# A nanobody against a DUF5335 family protein, substitution by substitution

The target is a DUF5335 family protein from an unclassified Colwellia, possibly a single domain of it. The binder is a nanobody, a single antibody domain of 116 residues that meets its target mainly through three loops, CDR1, CDR2 and CDR3. Every structure and every binding effect described here is a computed prediction, and none has been measured. Residues are numbered sequentially along each chain shown.

Target sequence: MTKYEIEPFNWQYLLNQLSIELENKTIHVEIIGESIGDLFKARDMTLIELIYDNKKDTVKIVCDHLVHLIKSPLTISFQQDQGVMNAIEILDDNVKKNVVKFKDPFLVPRP

Starting design: QVQLVESGGGLVQPRGSLRLSCAASGFTFSILLTSWYRQAPGKEREMVSTIDSRNGETNYSDSVKGRFTISRDNAKNTVYLHMNSLKPEDTAVYYCNALSFQGSPWGQGTQVTVSS

Predicted structure:
């Protein structure tokens, strides 16, 4: 598994582009505490919007049955396995891992 | 392996012109955004111009608007920076950056020097 940690000045652009690719795709949302394991799970959600608002320093995840806000993210990373992207990991300022998993991982085609 | 190779830098007189090239190879993911940055001695690297590969949208820093033009040649997988009306303050190493879902590599840089 390979992890690409995104530089902060690229967060807004890359999340907006990924949001377009994943619009209406099935995702799972997990929140994992540093010492206590899984704090929250939502499975089989339909993604509507995934953005980073740089004015509010907030990641917004909008699904059909969930709106999740992540304030003051510390890191945002793309996770890949064998050439396909399968998850995004967002570490928040309380050191919780907010993981968005794609049900159907995808490889972005070459131009 | 992914590579970006800049070329086209050199010494030019004030009010002159140069065209910088950024040739990309080895990418397995689509390049989303290509950018030119520059860094003058003793200063931080600053954005000059960007071009979005998907819709062609361009952006420019205020210091270069109206003088520089960014463009893309899809057939050659190359992005250009056309620099006109050059000033001594444009003297810097110019770097190319390509942004994809796989990473954001930089080129080696090409020196542009504007002097009388």
């Amino acid at each position: 598994m390979t992890k690409y940690e995104i530089e902060p000045f690229n967060w807004q652009y890359l999340l907006n582009q990924l949001s377009i690719e994943l619009e209406n795709k099935t995702i799972h949302v997990e929140i994992i505490g540093e010492s206590i394991g899984d704090l929250f799970k939502a499975r089989d959600m339909t993604l509507i919007e995934l953005i980073y608002d740089n004015k509010k320093d907030t990641v917004k995840i909008v699904c059909d049955h969930l709106v999740h806000l992540i304030k003051s993210p510390l890191t945002i990373s793309f996770q890949q396995d064998q050439g396909v992207m399968n998850a995004i990991e967002i570490l928040d300022d309380n050191v919780k891992k907010n993981v968005v998993k794609f049900k159907d991982p995808f490889l972005v085609p070459r131009p | 392996q992914v590579q970006l190779v800049e070329s086209g830098g050199g010494l030019v007189q004030p009010r002159g012109s140069l065209r910088l090239s950024c040739a990309a190879s080895g990418f397995t993911f689509s390049i989303l955004l290509t950018s030119w940055y520059r860094q003058a001695p003793g200063k931080e690297r600053e954005m000059v111009s960007t071009i979005d590969s998907r819709n062609g949208e361009t952006n420019y820093s205020d210091s270069v608007k109206g003088r520089f033009t960014i463009s893309r040649d899809n057939a050659k997988n190359t992005v250009y920076l056309h620099m006109n009306s050059l000033k001594p303050e444009d003297t810097a190493v110019y770097y190319c950056n390509a942004l994809s879902f796989q990473g954001s590599p930089w080129g080696q840089g090409t020196q542009v020097t504007v002097s009388s």

In its modelled pose, the starting design sits over target helix residues such as N10, Y13, L14 and Q17, beside strand residues F78, Q80 and M85 and the loop around V108 and P109. The centre of the contact is F101 in the binder's CDR3. It packs among target L14, Q17, L18, F78, M85 and V108, a mostly greasy patch, while its backbone hydrogen-bonds to Q80. L99, also in CDR3, packs on N10, Y13 and L14. CDR1 supplies F29 against V108, S30 hydrogen-bonded to P109, and L32 and L33 against Y13. CDR2 adds polar contacts: D52 hydrogen-bonds to Y13, and R54 hydrogen-bonds to Q17 and forms a salt bridge with E21. Each design below changes one or two binder residues of the working design, meaning the best one so far.

1. The first design carries F29→L/D52→F, one substitution in CDR1 and one in CDR2. Its predicted affinity is lower, so the starting design remains the working design. F29 had packed on target V108, but L29 finds no lasting contact. D52 had hydrogen-bonded to target Y13; F52 packs against that tyrosine instead. The whole pose shifts, and L32 and L99 lose contacts with Y13. Phenylalanine cannot replace aspartate's side-chain hydrogen bond, which may contribute, but the two substitutions cannot be separated.

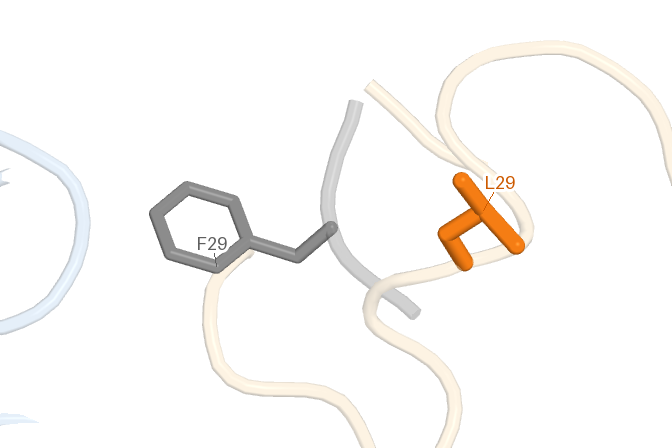
Close-up of F29→L, with the old binder laid onto the new pose, the old side chain in gray and the new one in orange; no target residue is close enough to be drawn. Only one of the repeated predictions is pictured each time, with dashes for its possible hydrogen bonds; the text counts only contacts that most of the models share.

2. The next design tries F29→Y/D52→K at the same two positions. It is expected to reduce affinity, and the working design stays as it was. Y29 makes only slight contact with target P109 in place of the packing on V108. K52 lies against Y13 without the hydrogen bond that D52 made. W106, at the edge of CDR3, gains packing on target E7, yet L32 and L99 both lose Y13. The losses around Y13 probably outweigh that gain, though which substitution causes them is unclear.

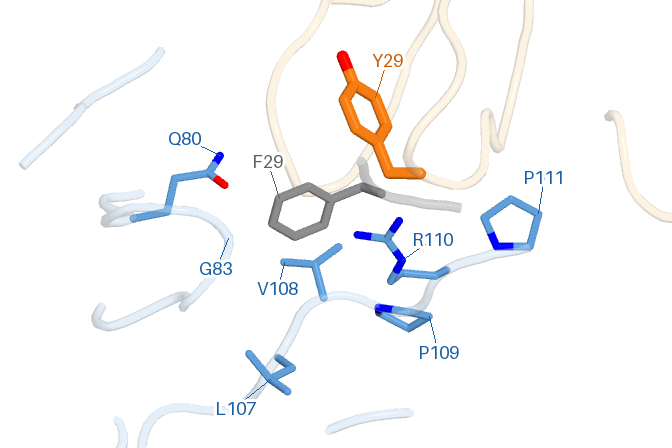
Close-up of F29→Y near target residues Q80, G83, L107, V108, P109, R110 and P111.

3. Here a single substitution, F101→G, acts at the centre of CDR3. The modelled interface deteriorates severely, and the substitution is not kept. F101 had filled the greasy patch formed by target L14, L18, F78, M85 and V108, with Q17 alongside. Glycine has no side chain to put there, and the model no longer settles on a trustworthy placement. Because nothing else changes, the large predicted loss can be assigned to this position, most likely to the missing bulk.

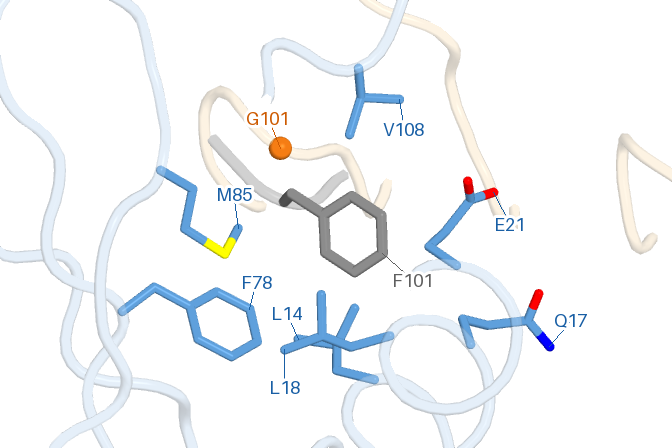
Close-up of F101→G, with the variant laid onto the earlier design's pose, near target residues L14, Q17, L18, E21, F78, M85 and V108.

4. D52→I/S100→V puts a greasy side chain into CDR2 and another into CDR3. Predicted affinity is much lower, and the working design is unchanged. D52 had hydrogen-bonded to target Y13, while S100 had only grazed Y4 and L14. Isoleucine cannot make the aspartate's side-chain hydrogen bond, a plausible part of the loss. With no dependable pose for the variant, however, there are no new contacts to compare.

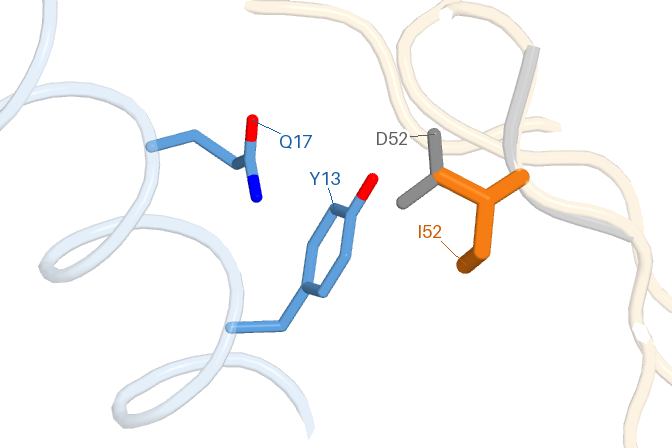
Close-up of D52→I, with the variant laid onto the earlier design's pose, near target residues Y13 and Q17.

5. D52→Y/F101→L pairs an aromatic residue in CDR2 with a smaller greasy one at the centre of CDR3. This design is expected to reduce affinity greatly, and it is set aside. The model gives no reliable placement for either new residue. Leucine is greasy like phenylalanine but lacks the aromatic ring, so it may fill the patch around target L14, F78 and M85 less well. Y52 could also be responsible, and the pair does not tell them apart.

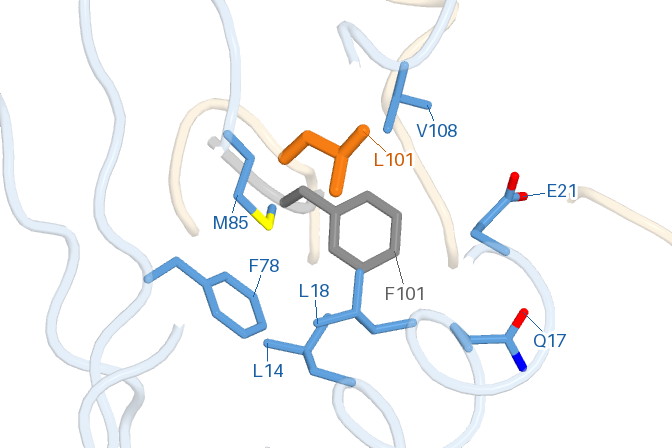
Close-up of F101→L, with the variant laid onto the earlier design's pose, near target residues L14, Q17, L18, E21, F78, M85 and V108.

6. L32→M/S104→M places methionine in both CDR1 and CDR3. The modelled interface is far worse, and neither substitution is carried forward. L32 had packed on target Y13 and Q17 while its backbone hydrogen-bonded to Y13; S104 had lain near Y4 and N10 with little contact. The variant's position is too uncertain to show what replaces these contacts, so the size of the predicted drop remains unexplained.

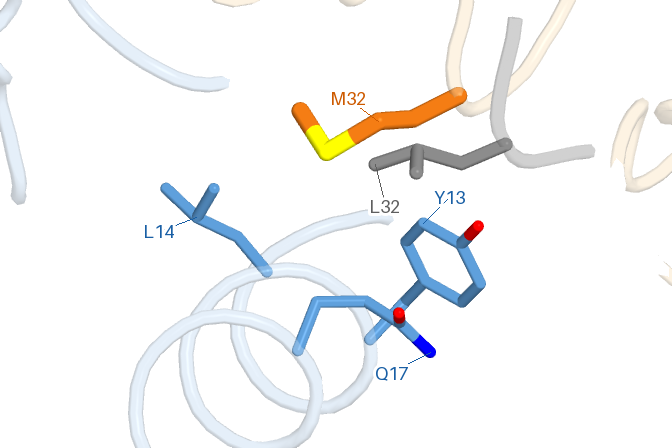
Close-up of L32→M near target residues Y13, L14 and Q17.

7. T28→Y/F101→Y adds a hydroxyl-bearing ring in CDR1 and another at the centre of CDR3. Predicted affinity is about the same, so the working design does not change. Y101 keeps every contact of F101, adds packing on target F106, and hydrogen-bonds to the backbone of Q17 and L18. Y28 packs on Q82 and G83, where T28 had made little contact. Against these gains, R54 loses its salt bridge with E21, which may help explain why the balance barely moves.

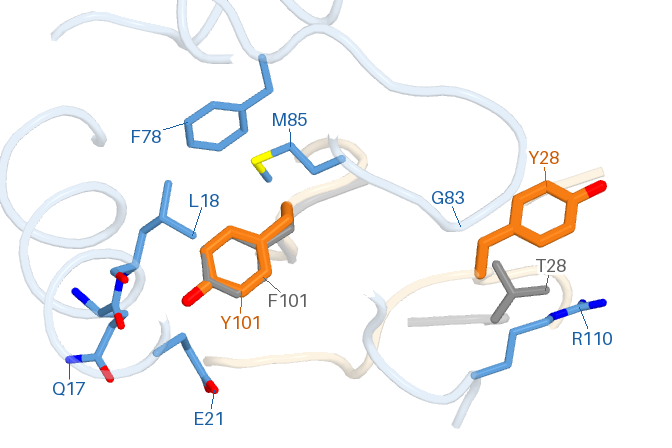
Close-up of F101→Y and T28→Y near target residues Q17, L18, E21, F78, G83, M85 and R110.

8. T28→A/F101→W trims a CDR1 side chain and enlarges the central CDR3 one. Predicted affinity is higher, and both substitutions enter the working design. W101 retains the packing of F101 and its backbone hydrogen bond to Q80, and also reaches target F106. Elsewhere, Y37 and N97 now pack on F9, and S104 hydrogen-bonds to N10. A28 makes no lasting contact, and T28 had made little. The larger aromatic surface of tryptophan probably suits this greasy patch, although the pair is never split.

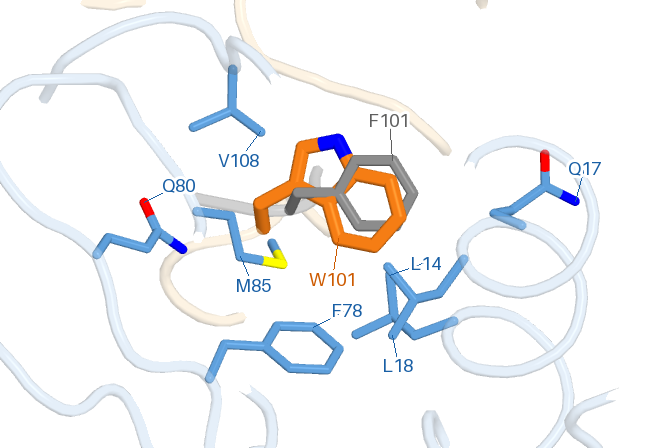
Close-up of F101→W near target residues L14, Q17, L18, F78, Q80, M85 and V108.

9. S104→D, alone, puts a negative charge near the end of CDR3. The modelled interface improves, and D104 joins the working design. S104 had hydrogen-bonded to target N10; D104 keeps that bond, adds one to the backbone of E7, and packs on I6 and E7. Nearby, N97 gains a hydrogen bond to N10, and L99 gains packing on I6. The acid also lies close to the like-charged E7, an expected cost that the added hydrogen bonding seems to outweigh.

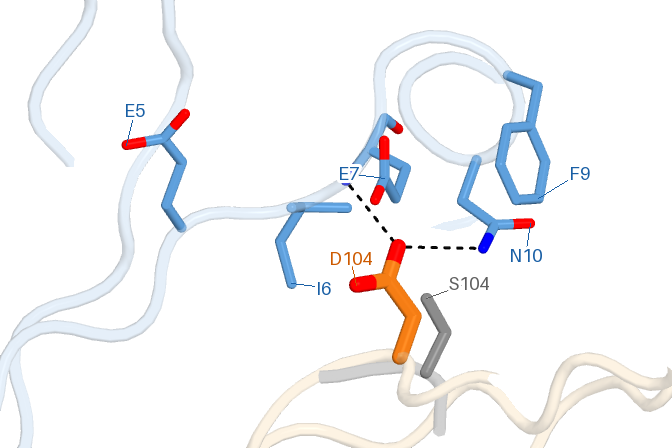
Close-up of S104→D near target residues E5, I6, E7, F9 and N10.

10. L32→I/D52→N makes two conservative changes, one in CDR1 and one in CDR2. This design is expected to reduce affinity, so neither change is adopted. I32 only grazes target Y13, L14 and P111, losing the packing and backbone hydrogen bond that L32 made with Y13. N52 keeps a hydrogen bond to Y13 but not the packing. W101 gains contacts with P109 and gives up F78 and M85. The weaker hold on Y13 and the greasy patch may underlie the prediction.

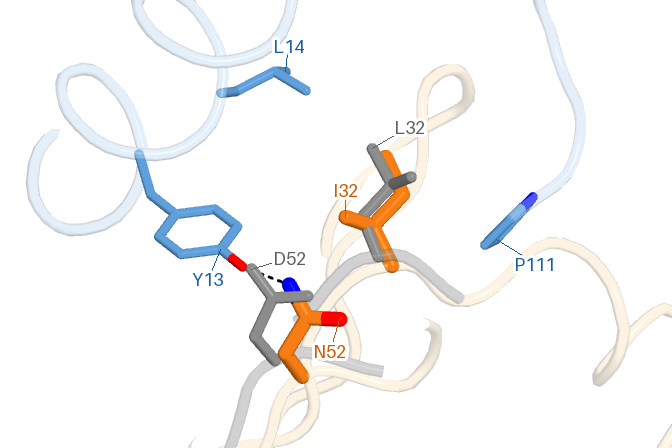
Close-up of L32→I and D52→N near target residues Y13, L14 and P111.

11. D52→W/Q102→Y brings a large aromatic residue into CDR2 and another into CDR3. Predicted affinity rises, and both substitutions are carried forward. D52 had hydrogen-bonded to and packed on target Y13; W52 gives up the bond but packs on Y13 and N16. Q102 had packed on Y4 and hydrogen-bonded to Q80. Y102 packs on Y4, Q80 and P109, and hydrogen-bonds to the backbone of P109. L32 moves from Y13 to Q17, and W101 loses L14. The broader aromatic contact likely compensates, but the credit cannot be divided.

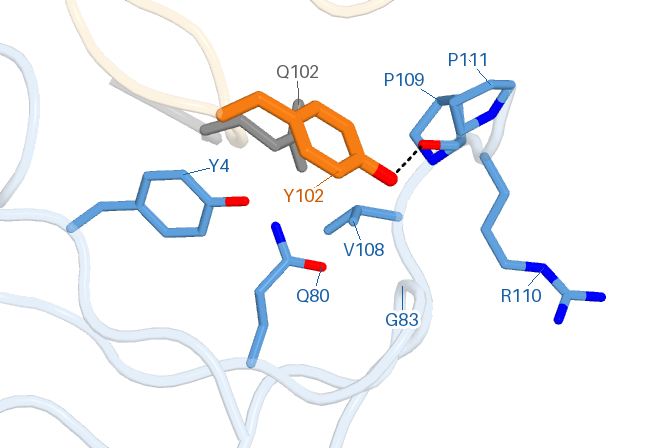
Close-up of Q102→Y near target residues Y4, Q80, G83, V108, P109, R110 and P111.

12. G103→A adds a single methyl group in CDR3, between Y102 and D104. Predicted affinity falls sharply, and G103 stays. Locally, contacts increase: the backbones of A103 and S100 hydrogen-bond to target Y4, D104 packs on Y4, and W101 regains L14. In CDR1, however, F29 loses P109 and R110, and L32 loses Q17. These losses point the same way as the prediction, but the contacts alone do not account for so large a drop.

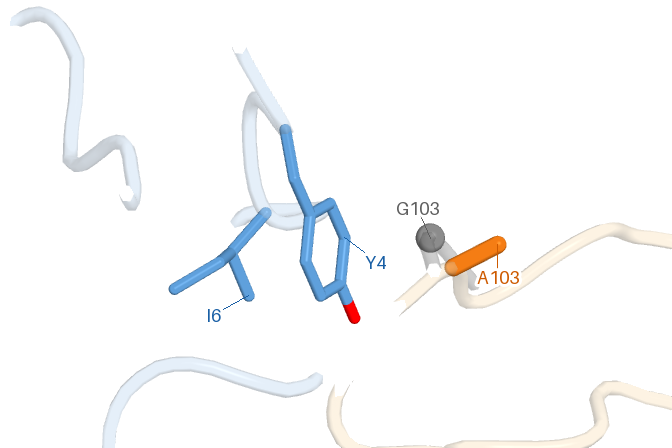
Close-up of G103→A near target residues Y4 and I6.

13. L32→Y, the only change here, puts a bulkier polar ring in the middle of CDR1. The modelled interface becomes far worse, and L32 is retained. In the working design, L32 packs on target Q17. The model cannot place the tyrosine variant with confidence, so no replacement contact can be described. The extra size may be hard to accommodate, but that is only an inference.

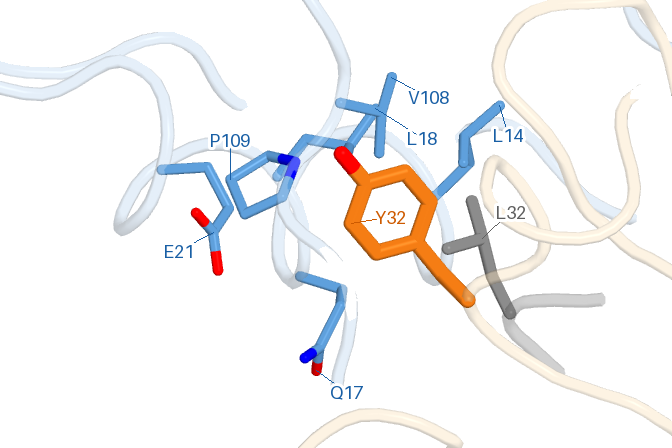
Close-up of L32→Y near target residues L14, Q17, L18, E21, V108 and P109.

14. F27→Y/Y102→F adds a hydroxyl to a CDR1 ring and removes one from a CDR3 ring. It is expected to reduce affinity, leaving the working design as it was. Y27 packs on target P111 just as F27 does. F102 still packs on Y4 and Q80 but loses P109, both the packing and the hydrogen bond to its backbone. Phenylalanine has no hydroxyl with which to make that bond, a likely contributor, though F27→Y is not excluded.

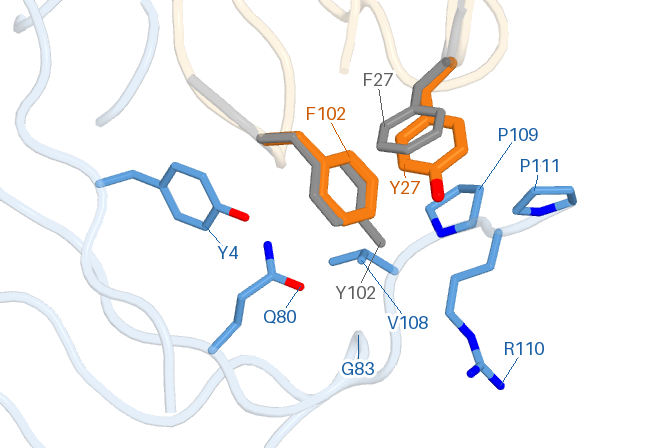
Close-up of Y102→F and F27→Y near target residues Y4, Q80, G83, V108, P109, R110 and P111.

15. F29→G/W101→F strips a CDR1 side chain and returns the central CDR3 position to phenylalanine. Predicted affinity is lower, and neither change is kept. F29 had packed on target P109, R110 and P111; G29 has no side chain to do so. F101 loses E21 but regains L14 and F78, so its own contacts do not look poorer. T50 loses Y13, R54 its bond to N16, and Y102 its packing on P109. The bare glycine may matter most, but the pair leaves this open.

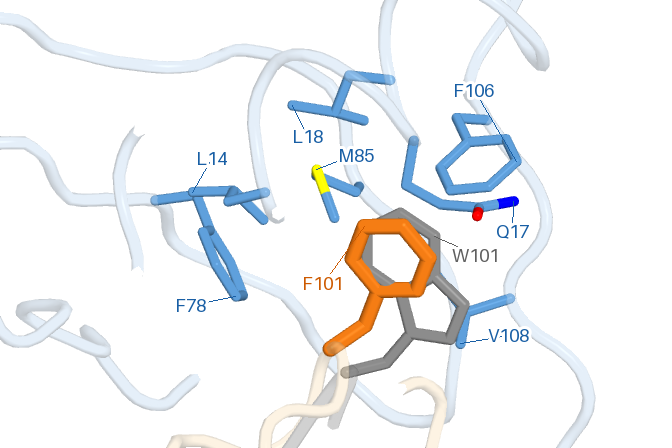
Close-up of W101→F near target residues L14, Q17, L18, F78, M85, F106 and V108.

16. F29→S/Y102→Q replaces two aromatic residues, one in CDR1 and one in CDR3, with small or polar ones. The modelled interface deteriorates, and both aromatics remain. S29 makes no stable contact where F29 had packed on target P109, R110 and P111. Q102 packs on Y4 and hydrogen-bonds to Q80, but no longer reaches P109. W101 regains L14. Losing two aromatic surfaces beside the proline-containing loop plausibly costs more than that gain returns.

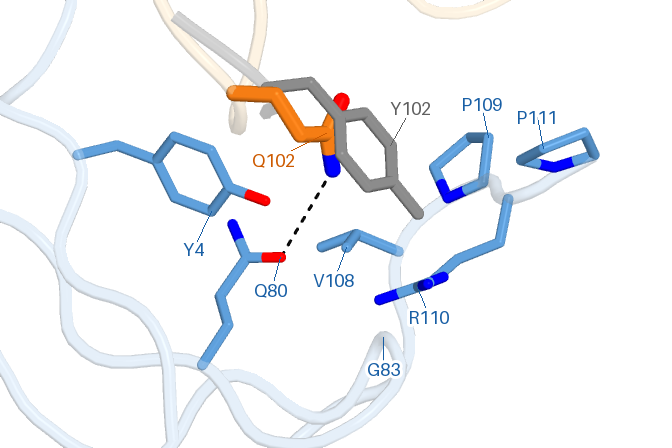
Close-up of Y102→Q near target residues Y4, Q80, G83, V108, P109, R110 and P111.

17. Y102→T/D104→Y changes two CDR3 residues on either side of G103. Predicted affinity is much lower, and the working design stands. T102 keeps only a backbone hydrogen bond to target Q80, without the packing of Y102. Y104 packs on Y4 but gives up D104's contacts with I6, E7 and N10. The pose shifts, and R54 loses its bonds to N16 and Q17, despite new contacts from Y37, M47 and L99. Tyrosine lacks the acid group of D104, which may be part of the cause.

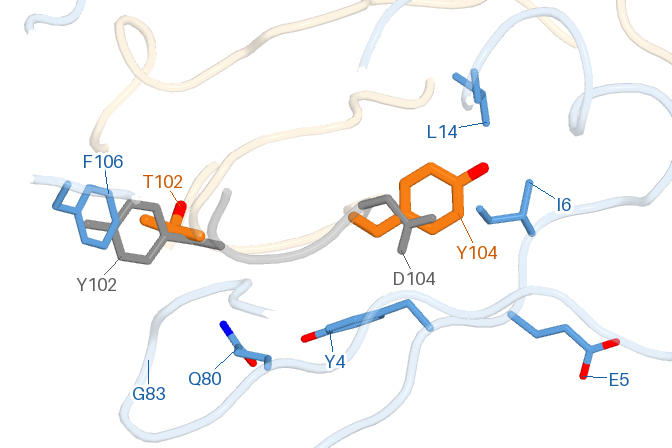
Close-up of Y102→T and D104→Y, with the old binder laid onto the new pose, near target residues Y4, E5, I6, L14, Q80, G83 and F106.

18. F27→I/F29→L exchanges two CDR1 aromatics for aliphatic residues. This design is expected to reduce affinity strongly, and F27 and F29 both stay. I27 still packs on target P111, whereas L29 has only slight contact with P109 and none with R110 or P111. T50 loses Y13, R54 loses N16, and W101 exchanges Q17 for P109. Leucine's smaller, non-aromatic side chain may cover the loop less well, but the separate effects are unknown.

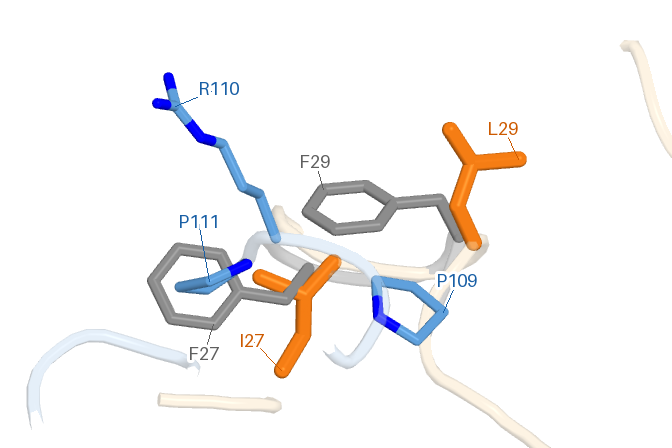
Close-up of F29→L and F27→I near target residues P109, R110 and P111.

19. R54→Y/Y102→P removes a positive charge from CDR2 and an aromatic ring from CDR3. Predicted affinity drops sharply, and neither substitution is accepted. R54 had hydrogen-bonded to target N16 and Q17, and Y102 had held Y4, Q80 and P109. Proline can offer neither tyrosine's ring nor its hydroxyl, a reasonable partial explanation. The model finds no convincing pose, so the contribution of each substitution stays hidden.

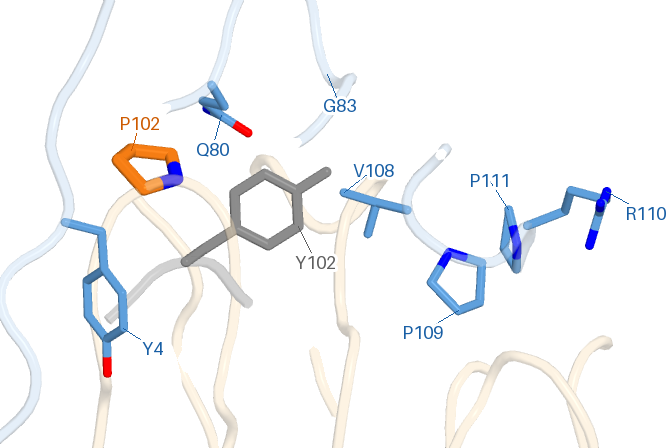
Close-up of Y102→P near target residues Y4, Q80, G83, V108, P109, R110 and P111.

The best design overall is therefore the one reached with D52→W/Q102→Y, which also carries T28→A, F101→W and S104→D. Its predicted affinity is much higher than that of the starting design, and its modelled pose is confident.

Final design: QVQLVESGGGLVQPRGSLRLSCAASGFAFSILLTSWYRQAPGKEREMVSTIWSRNGETNYSDSVKGRFTISRDNAKNTVYLHMNSLKPEDTAVYYCNALSWYGDPWGQGTQVTVSS

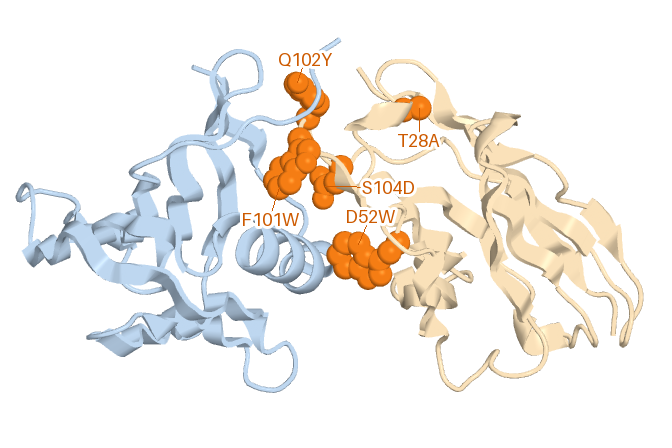
The whole final complex, with the target in pale blue, the binder in pale orange, and the side chains that differ from the start as orange spheres.

What this target appears to want, first of all, is a large aromatic side chain at binder position 101, set into the patch formed by target L18, M85, F106 and V108. The predictions favor tryptophan there; glycine alone is severely unfavorable, and leucine fares badly in a pair. Position 104 favors aspartate, which reaches N10 and the backbone of E7, and this gain is isolated. Methionine and tyrosine there appear only in unfavorable pairs.

Position 102 favors tyrosine, which packs on Y4, Q80 and P109 and hydrogen-bonds to the backbone of P109. Phenylalanine, glutamine, threonine and proline all accompany lower predictions, always beside a second substitution. Position 52 favors tryptophan against Y13 and N16, but again only as part of a pair. Phenylalanine and tyrosine sit in unfavorable pairs, so an aromatic ring at 52 is not a safe rule in itself.

In CDR1, the predictions favor keeping F29 against the P109 to P111 loop and L32 near Y13 and Q17. Every replacement tried at either position accompanies a lower prediction, although only L32→Y is tested alone. R54 is worth keeping for its hydrogen bonds to N16 and Q17, with the caution that its one replacement comes in a pair. G103 should stay glycine, since even one added methyl group is predicted to be costly. The main things to avoid are emptying the greasy patch, losing the aromatic contacts beside P109, and crowding CDR3 at G103.